The target is a bacterial phosphoesterase: MHKIKMKICIVSDSHDRAEPLAAAISAAKAQGAQAVIHCGDVIGAQTLRSSIKLGLPLHVVHGNNLGDPTAMQNLVMKSAGLLNYHGLEATINLAGRRVYAIHYPHLGRGMACTGEYDLVCCGHSHSAAITAQTNIKGGHTFLVNPGTVAGIEAPGVNAPCTWILGDLERMSFEIRTLEN

The starting design is a 75-residue minibinder: SNDYRNRRLKDIKAKLKRVRRGRKIFYRLQIDAVYITPKGLLNRRVLVEDYEKAKTEEEARRVLEERVEEFRREN

The site centers on a target strand running through M171–L178, with I130, A132, H140 and F142 alongside. The binder's third strand pairs with it, V46, V48 and D50 forming backbone hydrogen bonds to the target's I175, F173 and M171. The binder's helix lies against the target's R170 and E174. None of these binders has been made or assayed, and all structures and binding effects are computed predictions. Each mutant is compared with the parent, the best design up to that point.

Y51E is a much poorer predicted binder. The binder's Y51, on the pairing strand, has no steady target contact, yet with glutamate there the complex cannot be modelled with confidence. The contacts do not explain this, though the ring may support the binder's own fold.

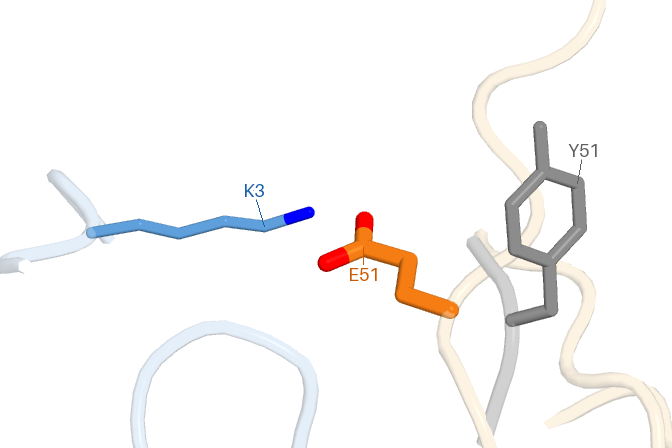
Y51E overlaid on the parent's pose near the target's K3, with the old side chain gray, the new one orange and target residues blue. These views use one predicted model apiece and draw its polar contacts as dashes; only those that persist from model to model count as bonds in the text.

L41I is predicted to be neutral. The position lies earlier on the same binder strand, and neither isomer makes lasting contact with the target in this pose. The parent is kept.

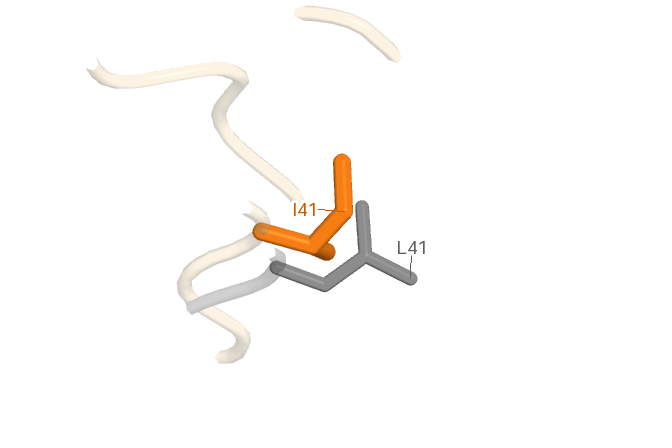
L41I, with no target residue close enough to draw.

N43D/D50P ranks lower and leaves the pose uncertain. The binder's N43 has no steady partner, whereas D50 packs against the target's F142 and bonds to the M171 backbone. Proline lacks an amide hydrogen and fits strands poorly, making it a plausible cause, but the edits are not separated.

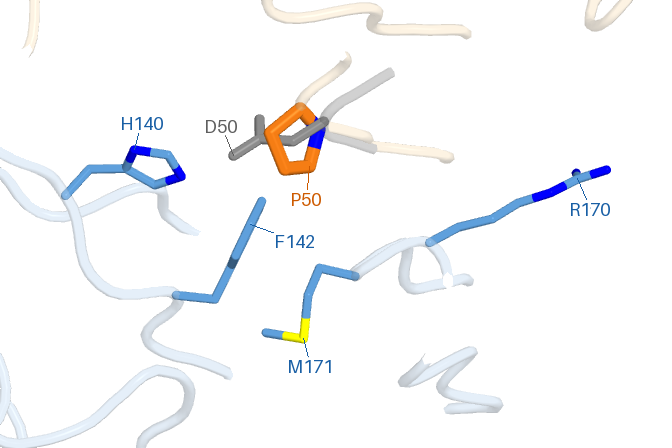
D50P near the target's H140, F142, R170 and M171.

For F71K, the predicted effect is strongly negative. In the parent, the ring of this helix residue rests on the target's E174. Lysine could in principle pair with that carboxylate, but the mutant has no reliable pose in which to see such a bond.

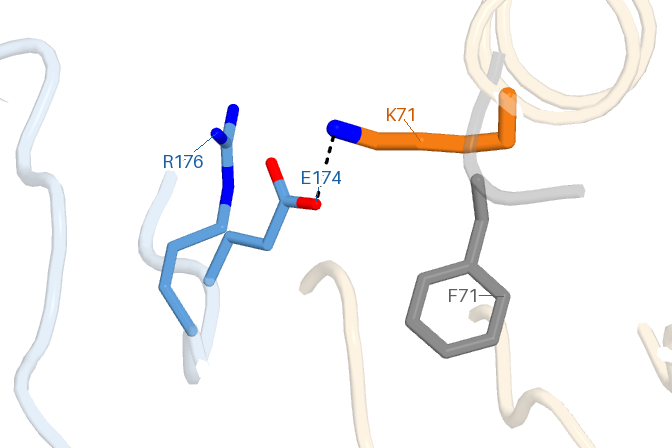
F71K near the target's E174 and R176.

K39N is predicted to be highly damaging. The binder's K39 sits in a loop without a steady target partner, and the shorter, uncharged asparagine leaves the docking unresolved. No lost contact accounts for the drop.

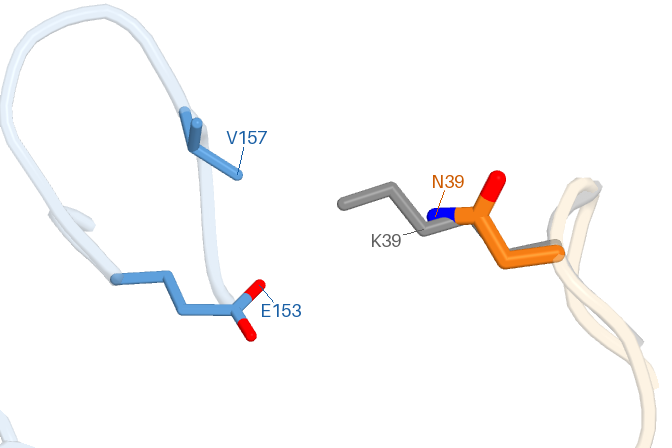
K39N overlaid on the parent's pose, near the target's E153 and V157.

R7Y/R44F ranks far lower, with no dependable pose. The binder's loop residue R7 hydrogen-bonds to the target's T177, and its strand residue R44 grazes T162 and I175. Two flexible cations become rigid rings at once, so neither edit can be singled out.

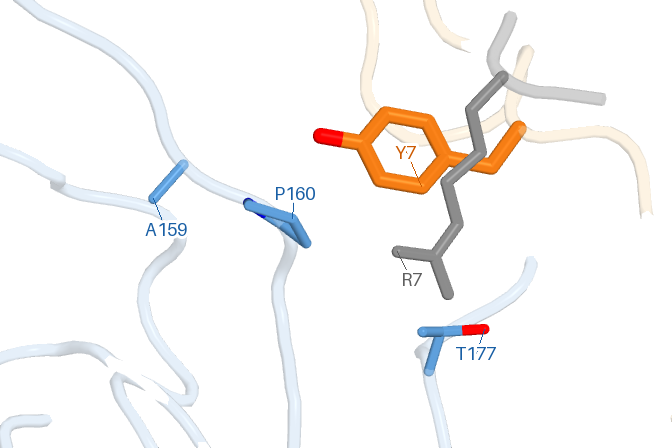
R7Y near the target's A159, P160 and T177.

R5E/L47G is predicted to be strongly deleterious, and its placement is uncertain. The binder's loop residue R5 only brushes the target's N180, while L47 packs against E174 from the pairing strand. Glycine removes that side chain and may loosen the strand, although the charge reversal could also contribute.

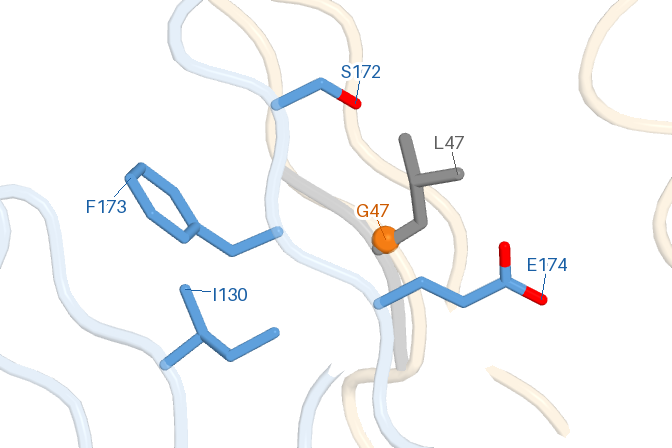
L47G overlaid on the parent's pose, near the target's I130, S172, F173 and E174.

E49K/E52F is also a far poorer predicted binder, lacking a clear pose. The binder's E49 lies against the target's R170 and hydrogen-bonds to S172, while E52, in the following loop, has no steady contact. Lysine at 49 would bring like charge toward R170, a possible penalty that the double edit cannot establish.

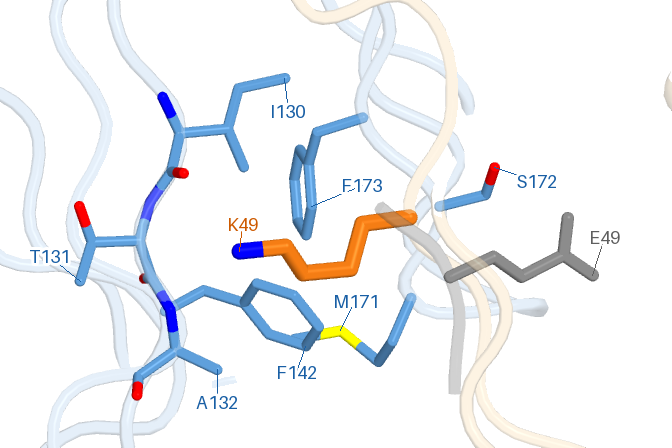
E49K overlaid on the parent's pose, near target residues including F142, M171, S172 and F173.

The predicted effect of V48I/E49T is sharply negative, and the pose again becomes unreliable. Both new residues favor strands, but the binder's V48 already fits against the target's I130 and F142. An extra methylene might crowd that spot, or threonine might be too short to replace the E49 contacts with R170 and S172.

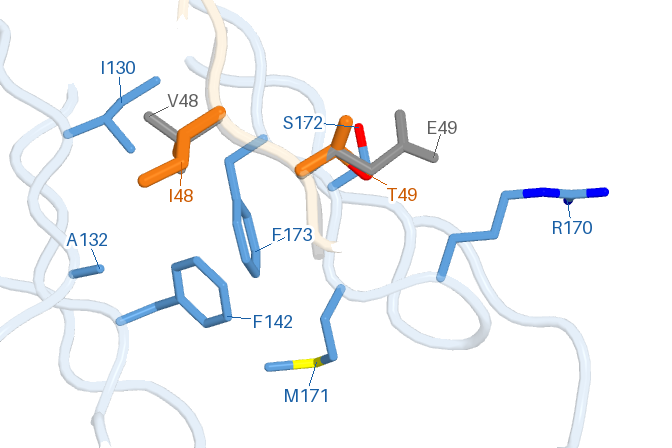
V48I/E49T near target residues including I130, F142, R170 and S172.

S1G is predicted to be tolerated, with no real gain. The binder's N-terminal serine only skims the target's N158, so little is lost when glycine makes no steady contact. The starting design remains the parent.

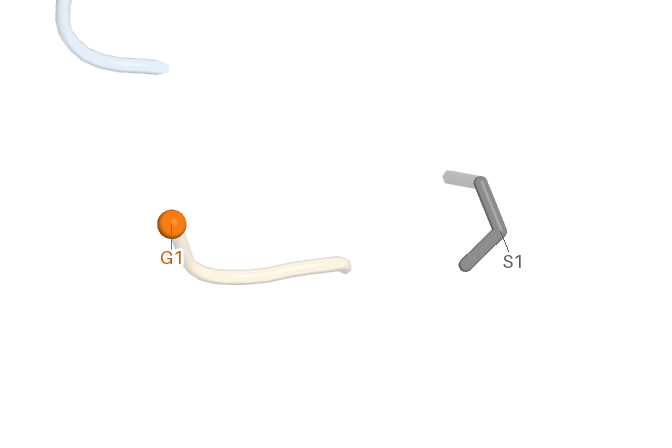
S1G with the old binder overlaid on the new pose and no target residue close enough to draw.

N43D/F71K is a far better predicted binder and becomes the parent. The binder's K71 replaces ring packing on the target's E174 with a salt bridge, and D43 lightly touches R176, T177 and L178, where asparagine had no steady contact. The pose shifts, so that the binder's L41 packs against the target's L178 and N180 and L42 forms a backbone hydrogen bond with E179. Earlier contacts of the binder's Y4 with P160, R7 with T177 and R28 with A132 disappear.

Since F71K alone ranks far lower, the lysine evidently needs D43 beside it in the sequence of edits, although the two lie in different parts of the binder. The aspartate may favor a pose with longer strand pairing and a workable salt bridge. N43D is not tried alone, so its sufficiency is unknown.

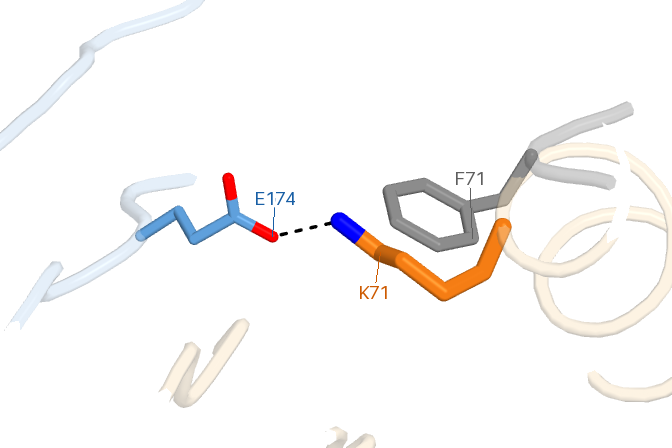
F71K near the target's E174, with the old binder overlaid on the new pose.

R21Y is predicted to be advantageous and is carried forward. On the binder's first strand, R21 packs against and hydrogen-bonds to the target's H140. Tyrosine gives up the bond but covers A132 and Q133 as well as H140. The neighboring G22 gains a backbone hydrogen bond to the target's T134, while the binder's D50 loses a bond to H140. A broad ring seems to suit this patch better than a flexible cation.

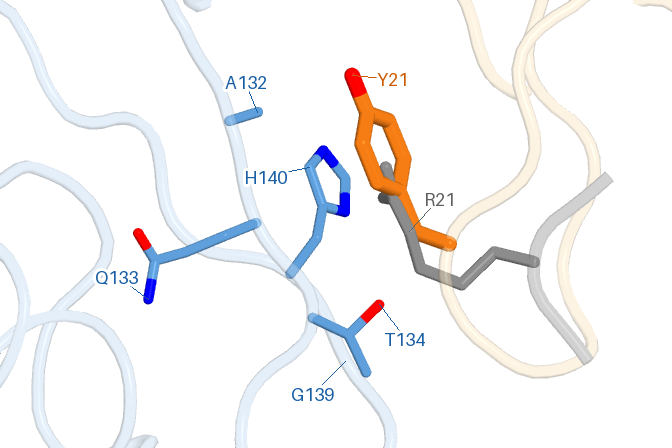
R21Y near the target's A132, Q133, T134, G139 and H140.

L41I/Y51E ranks far below the new parent. The binder's L41 now packs against the target's L178 and E179, and isoleucine keeps only L178. Position 51 has no steady contact as either residue. The binder's Y4 also leaves the target's A27 and A30, and Y21 leaves Q133. Given the earlier result for Y51E, the loss need not come from isoleucine.

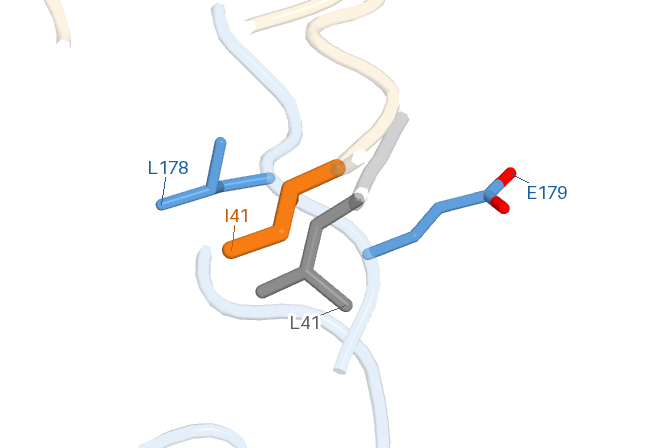
L41I near the target's L178 and E179.

Y51E alone is predicted to be severely damaging in this parent too, with no trustworthy pose. It could therefore account for the preceding result. The tyrosine still has no steady target partner, so its role is presumably indirect, or the added negative charge is unwelcome.

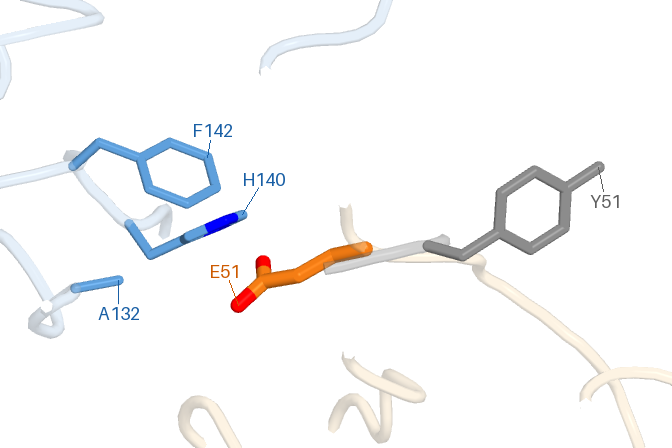
Y51E overlaid on the parent's pose, near the target's A132, H140 and F142.

Y4D leaves predicted binding essentially unchanged and is not adopted. The binder's Y4 reaches from a loop to A27 and A30 on a target helix, whereas aspartate makes no lasting contact. This peripheral packing appears dispensable.

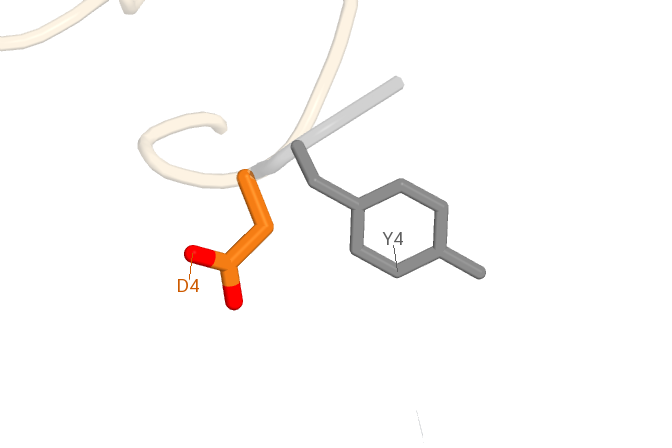
Y4D with the old binder overlaid on the new pose and no target residue close enough to draw.

Y21R/L41I is a much poorer predicted binder. The restored arginine lies against the target's G139 instead of A132, Q133 and H140, and I41 loses hold of L178 and E179. In the shifted pose, the binder's G22 bond to T134 and Y4 packing vanish, and new contacts from R7 to E179 and V48 to F142 do not compensate. The drop is larger than the gain from R21Y, which suggests that isoleucine carries a cost once position 41 faces the target.

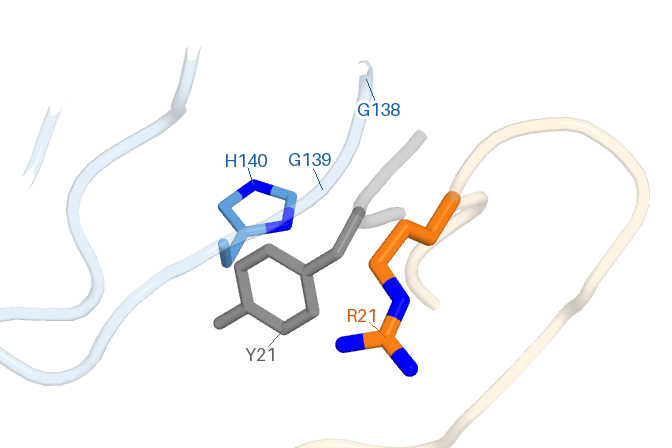
Y21R near the target's G138, G139 and H140, with the old binder overlaid on the new pose.

L42K is predicted to be neutral and is not retained. The binder's strand keeps its backbone hydrogen bond to the target's E179, and the lysine packs against that residue, but the binder's R44 loses its salt bridge to it. The gain and loss may cancel.

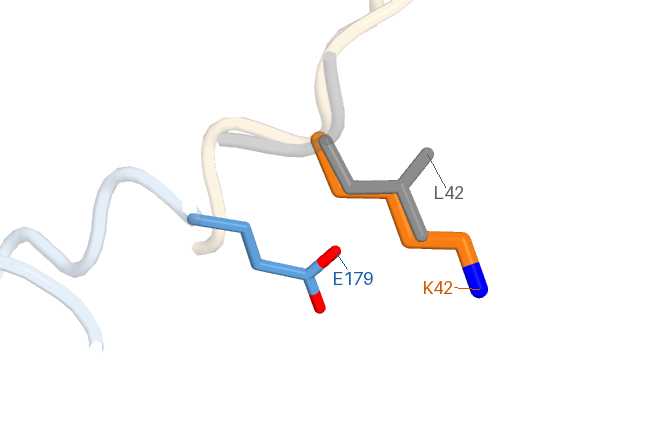
L42K near the target's E179.

The best design is R21Y/N43D/F71K, which ranks far above the start and has a confidently predicted interface: SNDYRNRRLKDIKAKLKRVRYGRKIFYRLQIDAVYITPKGLLDRRVLVEDYEKAKTEEEARRVLEERVEEKRREN

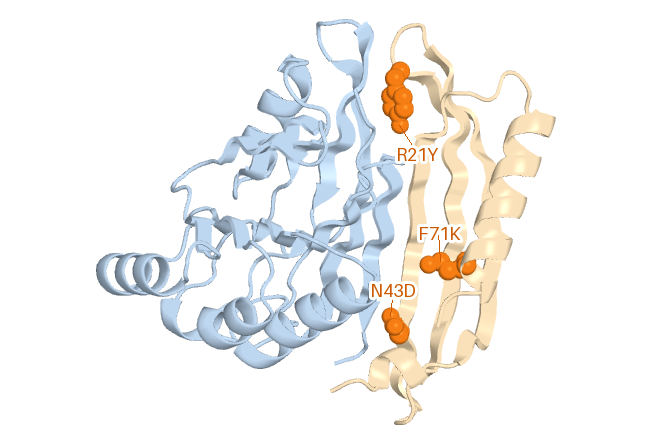
The final complex, with the target pale blue, the binder pale orange and side chains that differ from the start as orange spheres.

The predictions favor a binder that pairs a long strand with this target, with backbone hydrogen bonds from binder positions 42, 44, 46 and 48 to E179, T177, I175 and F173. The favored strand keeps leucine at 41 against the target's L178 and E179, leucine at 47 against E174, valine at 48 against I130, glutamate at 49 against S172 and aspartate at 50 against F142. These side-chain preferences rest on double edits and are tentative. Off the strand, an aromatic ring at 21 suits the target's A132, Q133 and H140. Lysine at 71 pairs with E174 but is favored only together with aspartate at 43, and the binder's R44 and E70 add salt bridges to E179 and R170.

The predictions disfavor glutamate in place of Y51 and, at least in the starting design, asparagine in place of K39, although neither position steadily touches the target. Proline or glycine within the pairing strand is also suspect. Positions 1 and 4, and the side chain at 42, appear more forgiving.